Replacements in an antibody Fv against a PRC-barrel domain-containing protein

A methionine in a surface loop, flanked by an aspartate and a glycine, was the most distinctive residue of this site, and both chains of the starting antibody Fv reached it. The target was a PRC-barrel domain-containing protein, possibly just one domain of it.

Target sequence: MLMVKETKIRGKDLRGKTIISDETGRKFGVVGDVSFIAETGELMNLILVEPTKATSDIQLQADDMGRFLVPFSSVKSVGDFVIVSEKDIF

Starting Fv: VH: EVKLVESGGGLVKPGGSLKLSCTASGIDLDLWFVSWVRQIPEKRLEWVASIDPNSRITYPDSVKGRFTISRDNVRNILYLQMSSLRSEDTALYYCARHQEKFYWGQGTLVTVSS VL: DIVMTQAAFSNPVTLGTSASISCRSTKSLKDSYGEIFMYWYLQKPGQSPQLLIYQASRRASGVPDRFSSSGSGTDFTLRISRVEAEDVGVYYCAQTKNRKLTFGGGTKLEIK

This is the structural model for those sequences.
């Protein structure tokens, strides 16, 4: 179970949602998967698929397949979209 | 529609140099793990260079120091600069993009011969 | 470095029957999150390689469901049910762990 603004959200419920910038409203891509700390089960990252040109403007880390990783700490809200803060990525 | 088109192959003498290009459309190369892969006819595929979205570059030992991958993000072109070419570098060279969708070009032939 | 090993030839198969192709890696292809960086490609005669399977078990878009893949860690098997004439070619396994793309030697599928 994950808490976003006092709402419990399961990691699997994030898959398929579009990731939007809180600051600019631009689309970065789609949540393809989530990653967790093995020891605690805490959500570490959203794995971004279908990256857009807007993603090249920010310095997200990539995994060994080249998929961008969005830190869960940058997520501001989850609804029909996942809203992330560009400021909180770094 | 994603399209990768390799160019720049040709005949070159041992010890020579050649620069390959891969022009991409339908994707932005700087968003993906992209690579050069070569194949001698009827032989196995051999990876020769990769660059990822964080601009991290990898090479196998067989080409390290002789080949350089680079990317022009404005023109959306992937390059392979080859130097100190040897006869065993003779192959068809492909540009490829990886992940859940995978794209290859048609290849450009490099022949290293006296 | 990780080495991917395949037999050079499969046993010849009769059209409409099943074939299996094996691949072994020298190290686990699974990361700490359970993701498996393993792929299957088919190169038909005279063509560029085509992706069949990614992440060890997921079929690429447009690949018929008669292709499936199983395995974990280091041992992988591609299974082709109801083999058709257009399945002839060389099947490669590959991996991308540590951003190094390495291929197996390829397994040629032959029809009786």
């Amino acid at each position: 179970m994950l808490m976003v603004k006092e709402t419990k959200i399961r990691g699997k419920d994030l898959r398929g949602k579009t990731i939007i910038s809180d600051e600019t409203g631009r689309k970065f891509g789609v949540v393809g998967d989530v990653s967790f700390i093995a020891e605690t089960g805490e959500l570490m990252n959203l794995i971004l698929v279908e990256p857009t040109k807007a993603t090249s403007d920010i310095q997200l880390q990539a995994d060994d397949m080249g998929r961008f990783l969005v830190p869960f700490s940058s997520v501001k809200s989850v609804g029909d979209f996942v809203i992330v803060s560009e400021k909180d990525i770094f | 529609e994603v399209k990768l088109v390799e160019s720049g192959g040709g005949l070159v003498k041992p010890g020579g140099s050649l620069k390959l290009s891969c022009t991409a459309s339908g994707i932005d190369l700087d968003l993906w793990f992209v690579s050069w892969v070569r194949q001698i006819p009827e032989k196995r595929l051999e990876w020769v260079a990769s660059i990822d979205p964080n601009s991290r570059i990898t090479y196998p030992d067989s080409v390290k120091g002789r080949f350089t991958i680079s990317r022009d993000n404005v023109r959306n072109i992937l390059y392979l600069q080859m130097s100190s070419l040897r006869s065993e570098d003779t192959a068809l060279y492909y540009c490829a993009r990886h992940q859940e969708k995978f794209y290859w070009g048609q290849g450009t032939l490099v022949t290293v011969s006296s | 470095d990780i080495v991917m090993t395949q037999a050079a030839f499969s046993n010849p198969v009769t059209l409409g029957t099943s074939a299996s192709i094996s691949c072994r890696s020298t190290k686990s292809l699974k990361d700490s999150y359970g993701e498996i960086f393993m792929y299957w490609y088919l190169q038909k005669p005279g063509q560029s390689p085509q992706l069949l399977i990614y992440q060890a078990s997921r079929r690429a878009s447009g690949v018929p469901d008669r292709f499936s893949s199983s395995g974990s860690g280091t041992d992988f098997t591609l299974r082709i049910s109801r083999v058709e004439a257009e399945d002839v070619g060389v099947y490669y396994c590959a991996q991308t762990k540590n951003r190094k793309l390495t291929f197996g030697g390829g397994t040629k599928l032959e029809i009786k």

All structures and binding outcomes here were computed, with no affinity measurements behind them. Binder residues are marked HC (heavy chain) or LC (light chain) and numbered sequentially along each chain; unmarked residues are the target's. The methionine, Met65, lay in the loop from Leu60 to Phe68, with a second patch nearby around Pro51. Each trial was made from, and compared with, the best design so far.

Trial 1. Leucine was put in place of LC Thr96, a CDR-L3 residue that only grazed Asp64 and Met65. Predicted binding was about the same, and threonine stayed. Leucine did pack against both residues, but the added contact brought no evident benefit.

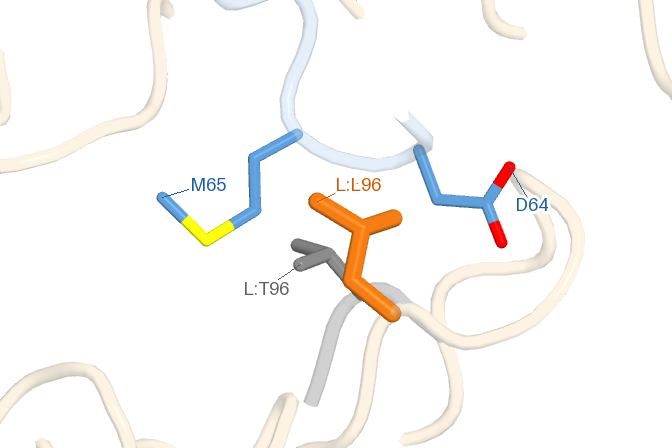
Leucine in place of LC Thr96 beside Asp64 and Met65, with the old side chain gray, the new one orange and target residues blue. Only one of the repeated predictions is pictured each time, with dashes for its possible hydrogen bonds; the text counts only contacts that most of the models share.

Trial 2. Phenylalanine went in place of HC Leu31, which lay in CDR-H1 against Pro51, Thr52, Ser56 and Phe68. The result was a large predicted loss. The variant could not be placed on the target with confidence, so it offered no contacts to interpret. A rigid ring may have been too bulky for the space leucine filled.

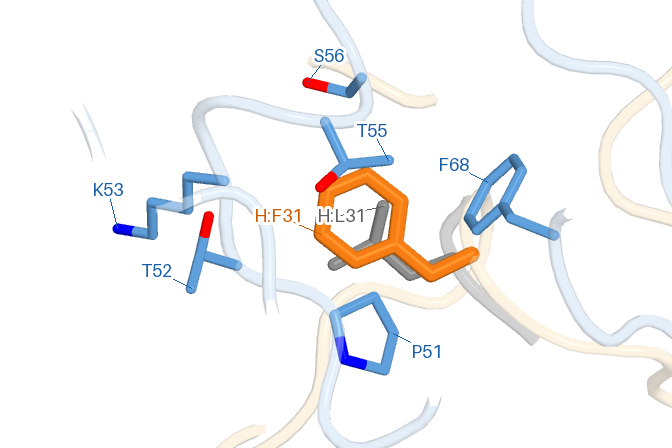
Phenylalanine in place of HC Leu31, laid onto the earlier pose near Pro51, Thr52, Ser56 and Phe68.

Trial 3. Leucine was tried in place of HC Phe33, the CDR-H1 residue resting on Met65. This was predicted to improve binding and became the best design so far. Leucine kept the Met65 contact, and LC Arg99 gained a salt bridge with Asp64. The smaller hydrophobic side chain may have let the target loop settle more favorably between the chains.

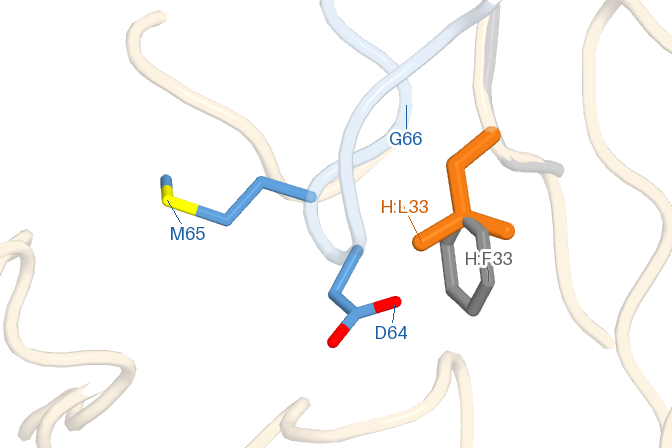
Leucine in place of HC Phe33, with Asp64, Met65 and Gly66.

Trial 4. Methionine was put in place of LC Ser32, which sat in CDR-L1 just within reach of Ala38. A predicted loss followed. Methionine made no more of that contact, although LC Tyr33 gained a hydrogen bond to Asn45. The contacts did not explain the loss.

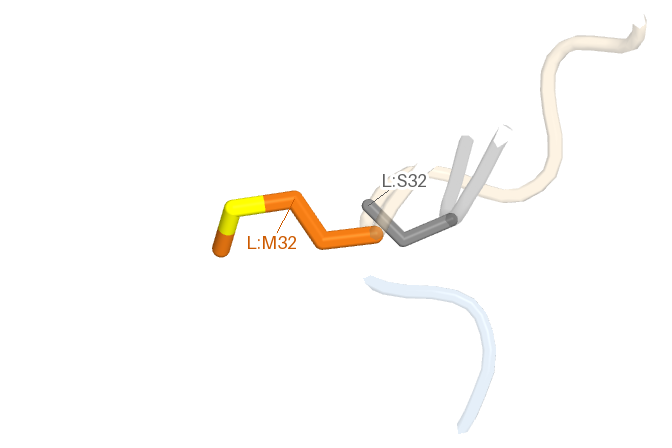
Methionine in place of LC Ser32, with no target residue close enough to be drawn.

Trial 5. Tyrosine went in place of HC Trp32, whose CDR-H1 ring lay against Pro51. It gave a predicted gain and was carried forward alongside HC Leu33. Tyrosine still met Pro51, while HC Gln99 picked up packing on Met65 and HC Leu31 lost touch with Ser56. Aromatic faces pair well with proline, and the smaller ring perhaps did so with less crowding.

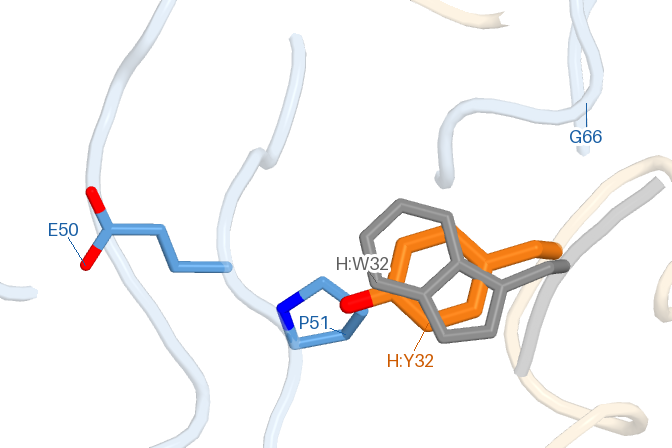
Tyrosine in place of HC Trp32, with Glu50, Pro51 and Gly66.

Trial 6. Aspartate was tried in place of LC Tyr39, a CDR-L1 residue packed against Met65. The replacement was predicted to impair binding. Aspartate held no steady target contact, and HC Pro53 came away from Ala62. LC Arg99 traded its Asp64 salt bridge for a backbone hydrogen bond. A short, charged group was probably a poor substitute for a ring covering methionine.

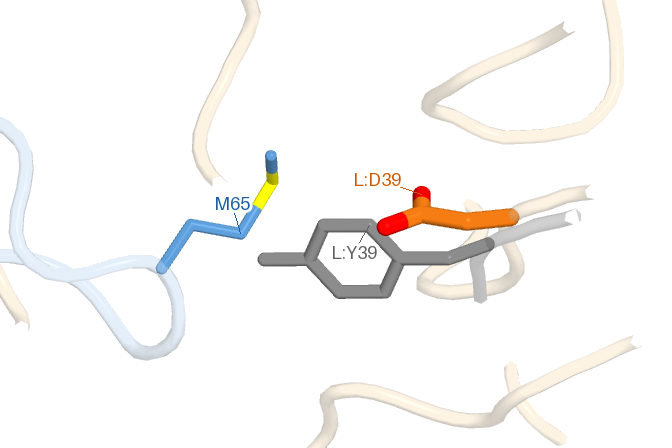
Aspartate in place of LC Tyr39, beside Met65.

Trial 7. Tyrosine was put in place of HC Leu31, which now touched Pro51 and Phe68. The predicted loss was large. Tyrosine reached Pro51, Thr52 and Ser56 and hydrogen-bonded to the Lys53 backbone, but it left Phe68. HC Asp28 also lost its packing and salt bridge with Lys53. As with phenylalanine, the ring seemed to fit poorly, and new contacts did not make up for those displaced.

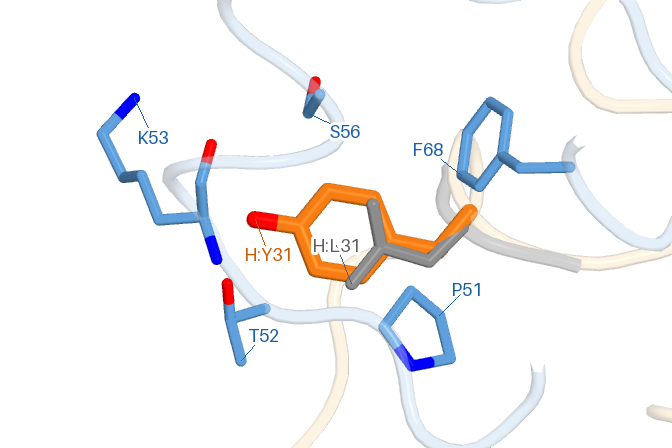
Tyrosine in place of HC Leu31, with Pro51, Thr52, Lys53, Ser56 and Phe68.

Trial 8. Arginine went in place of LC Tyr33, a CDR-L1 residue that by then rested on Met44. The outcome was a predicted loss. Arginine formed a salt bridge with Asp33 and a hydrogen bond to the Val34 backbone, but came close to Arg15 and Arg67. The pose shifted, separating HC Gln99 from Met65 and LC Phe37 from Asp64. Like-charge repulsion and the disturbed loop contacts likely outweighed the new ion pair.

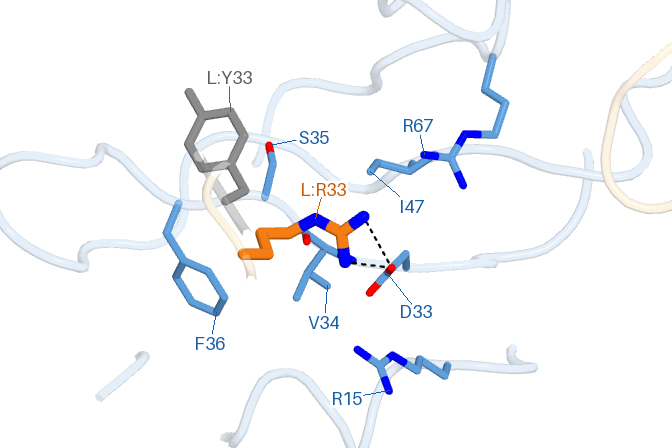
Arginine in place of LC Tyr33, with the old binder laid onto the new pose near Arg15, Asp33, Val34 and Arg67.

Trial 9. Asparagine was tried in place of LC Arg99, the CDR-L3 residue that lay against Asp64 and formed a salt bridge with it. This was predicted to impair binding severely. Asparagine only brushed Asp63 and Asp64, and HC Pro53 lost Ala62. Short and neutral, it apparently supplied neither the reach nor the charge suited to this acidic turn.

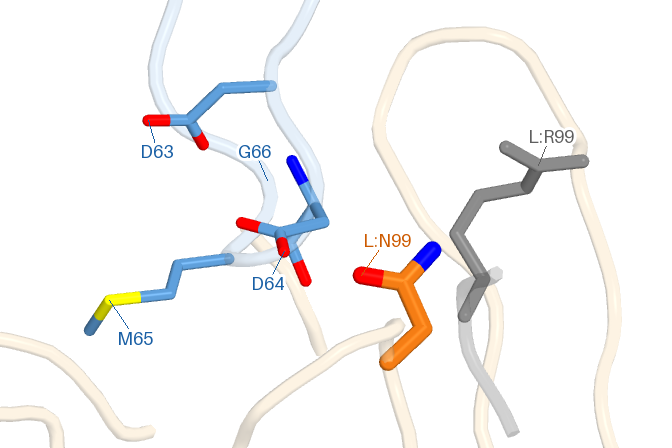
Asparagine in place of LC Arg99, with Asp63, Asp64, Met65 and Gly66.

Trial 10. Phenylalanine was put back in place of HC Leu33, which touched Met65. The reversal brought a predicted loss. The ring still met Met65, and HC Gln99 and LC Gln55 gained packing on Arg67. However, the LC Arg99 salt bridge disappeared, as did the hydrogen bond from HC Gln99 to the Met65 backbone. This agreed with trial 3 and suggested that size here affected neighboring polar contacts.

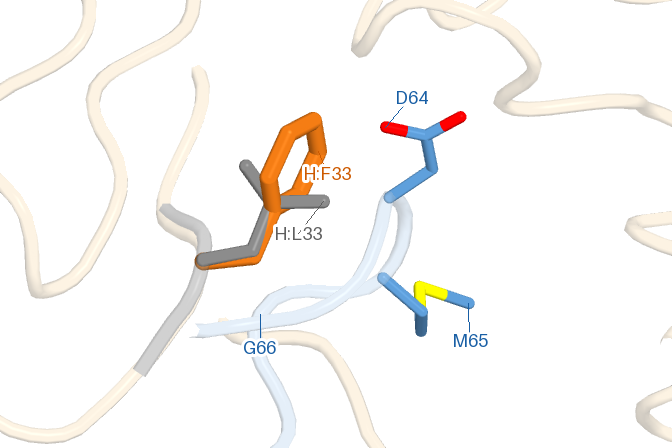
Phenylalanine in place of HC Leu33, with Asp64, Met65 and Gly66.

Trial 11. Isoleucine went in place of HC Gln99, which from CDR-H3 packed against Met65 and hydrogen-bonded to the backbone of Met65 and Gly66. The replacement was predicted to impair binding. Isoleucine lay against Met65 and Arg67 but made neither hydrogen bond. Hydrophobic contact probably could not compensate for leaving that backbone without a polar partner.

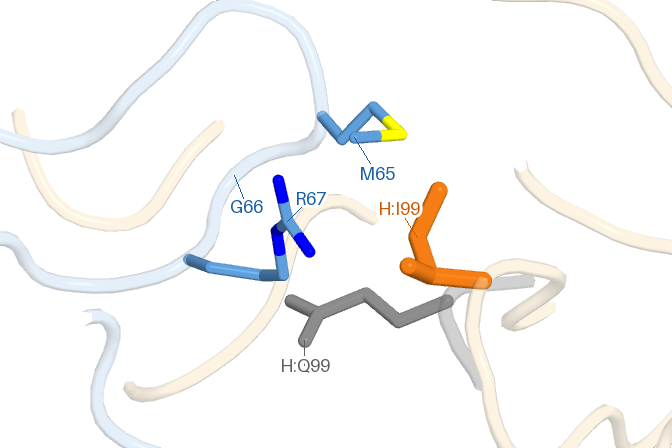
Isoleucine in place of HC Gln99, with Met65, Gly66 and Arg67.

Trial 12. Glutamine was tried in place of HC Glu100, a CDR-H3 residue in marginal contact with Val49, Met65 and Arg67. It produced a predicted loss, even though glutamine packed against Val49. Removing a negative charge near Arg67 may have cost some attraction, but no salt bridge had been seen there, so the explanation remained tentative.

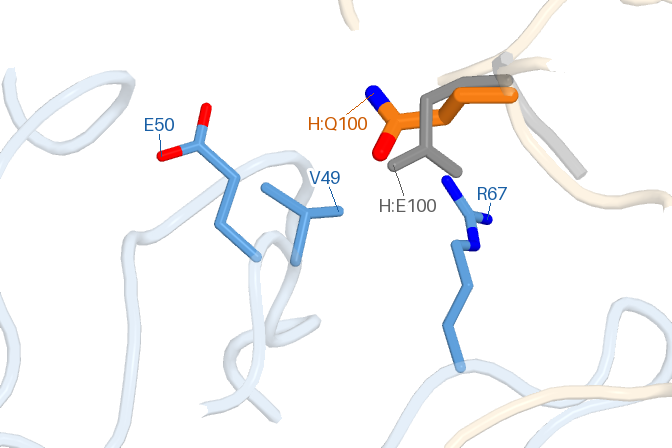
Glutamine in place of HC Glu100, with Val49, Glu50 and Arg67.

Trial 13. Valine was put in place of LC Thr96, still at the fringe of Asp64 and Met65. Binding was predicted to suffer. Valine scarcely reached Met65, HC Gln99 exchanged its Met65 contacts for packing on Arg67, and HC Asp28 lost its Lys53 salt bridge. Leucine had also lacked threonine's hydroxyl and was tolerated, so the cause of these wider changes was unclear.

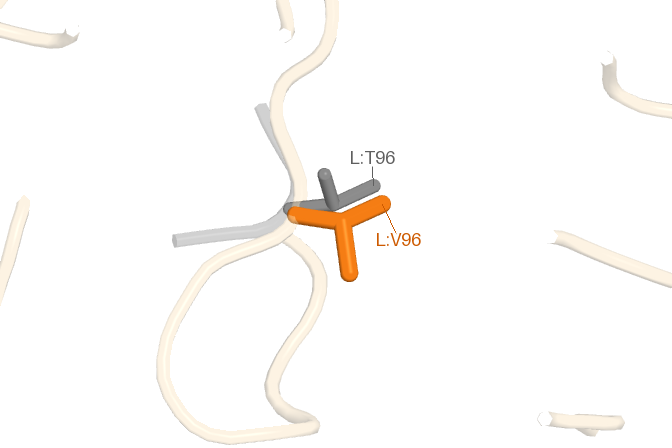
Valine in place of LC Thr96, with the old binder laid onto the new pose and no target residue close enough to be drawn.

Trial 14. Lysine went in place of HC Tyr32, the ring against Pro51. A large predicted loss resulted. Lysine kept contact with Pro51, but HC Pro53 left Ala62 and LC Asn98 lost its backbone hydrogen bond to Asp64, while HC Arg56 and LC Arg99 made new backbone bonds. A flexible, charged chain probably supported this region less well than an aromatic ring.

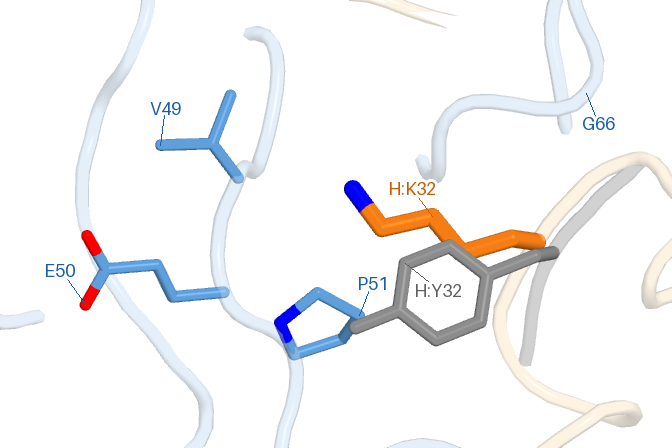
Lysine in place of HC Tyr32, with Val49, Glu50, Pro51 and Gly66.

Trial 15. Glutamate was tried in place of HC Leu31, the contact for Pro51 and Phe68. It was predicted to impair binding greatly, and no reliable pose emerged. Burying a carboxylate against these nonpolar residues would be costly. With the aromatic trials, this suggested that the position needed both modest size and hydrophobic character.

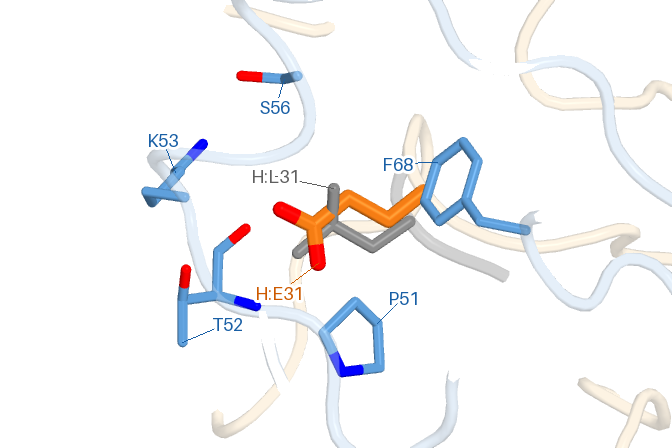
Glutamate in place of HC Leu31, laid onto the earlier pose near Pro51, Thr52, Lys53 and Phe68.

Trial 16. Phenylalanine was put in place of LC Arg99, the salt-bridge partner of Asp64. The replacement gave a predicted loss, though a smaller one than asparagine had. The ring packed against Asp64 without pairing with its charge, and HC Pro53 and HC Asn54 both lost their hold on Ala62. Bulk seemed to recover only part of what arginine provided.

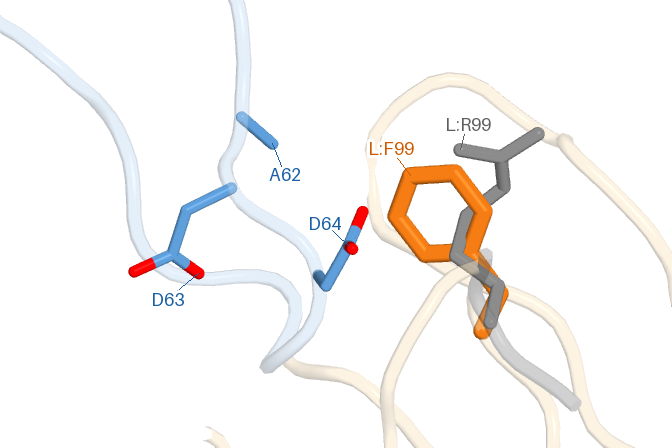
Phenylalanine in place of LC Arg99, with Ala62, Asp63 and Asp64.

The best design overall came from trial 5, with leucine in place of HC Phe33 and tyrosine in place of HC Trp32. It showed a large predicted gain over the start, and its interface was modelled with moderate confidence.

Final Fv: VH: EVKLVESGGGLVKPGGSLKLSCTASGIDLDLYLVSWVRQIPEKRLEWVASIDPNSRITYPDSVKGRFTISRDNVRNILYLQMSSLRSEDTALYYCARHQEKFYWGQGTLVTVSS VL: DIVMTQAAFSNPVTLGTSASISCRSTKSLKDSYGEIFMYWYLQKPGQSPQLLIYQASRRASGVPDRFSSSGSGTDFTLRISRVEAEDVGVYYCAQTKNRKLTFGGGTKLEIK

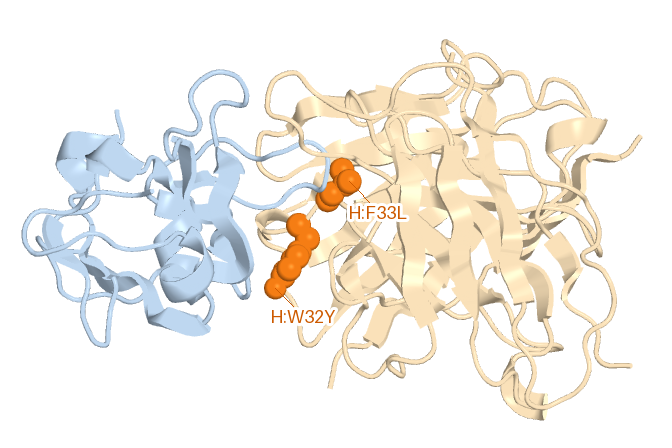
The final complex, with the target pale blue, the binder pale orange and the side chains that differ from the start as orange spheres.

The predictions favored a binder that enclosed Met65 while satisfying the polar groups around it. That meant leucine rather than phenylalanine at HC position 33, a ring at LC Tyr39, hydrogen bonding from HC Gln99 to the loop backbone, and a long, positive side chain at LC Arg99 for Asp64. HC Pro53, HC Asn54 and HC Arg56 held the loop around Ala62, and LC Phe37, LC Tyr54 and LC Gln55 also lined Met65, but none of these was varied.

At the Pro51 patch, the predictions favored compact, hydrophobic HC Leu31 reaching Phe68, with tyrosine beside it at HC position 32. They also favored keeping acidic HC Glu100 near Arg67. They weighed against rings at HC position 31, charges facing Pro51 or Met65, and arginine at LC position 33, close to Arg15 and Arg67. New contacts that came at the expense of the Asp64 salt bridge or the bonds to the loop backbone tended to accompany predicted losses.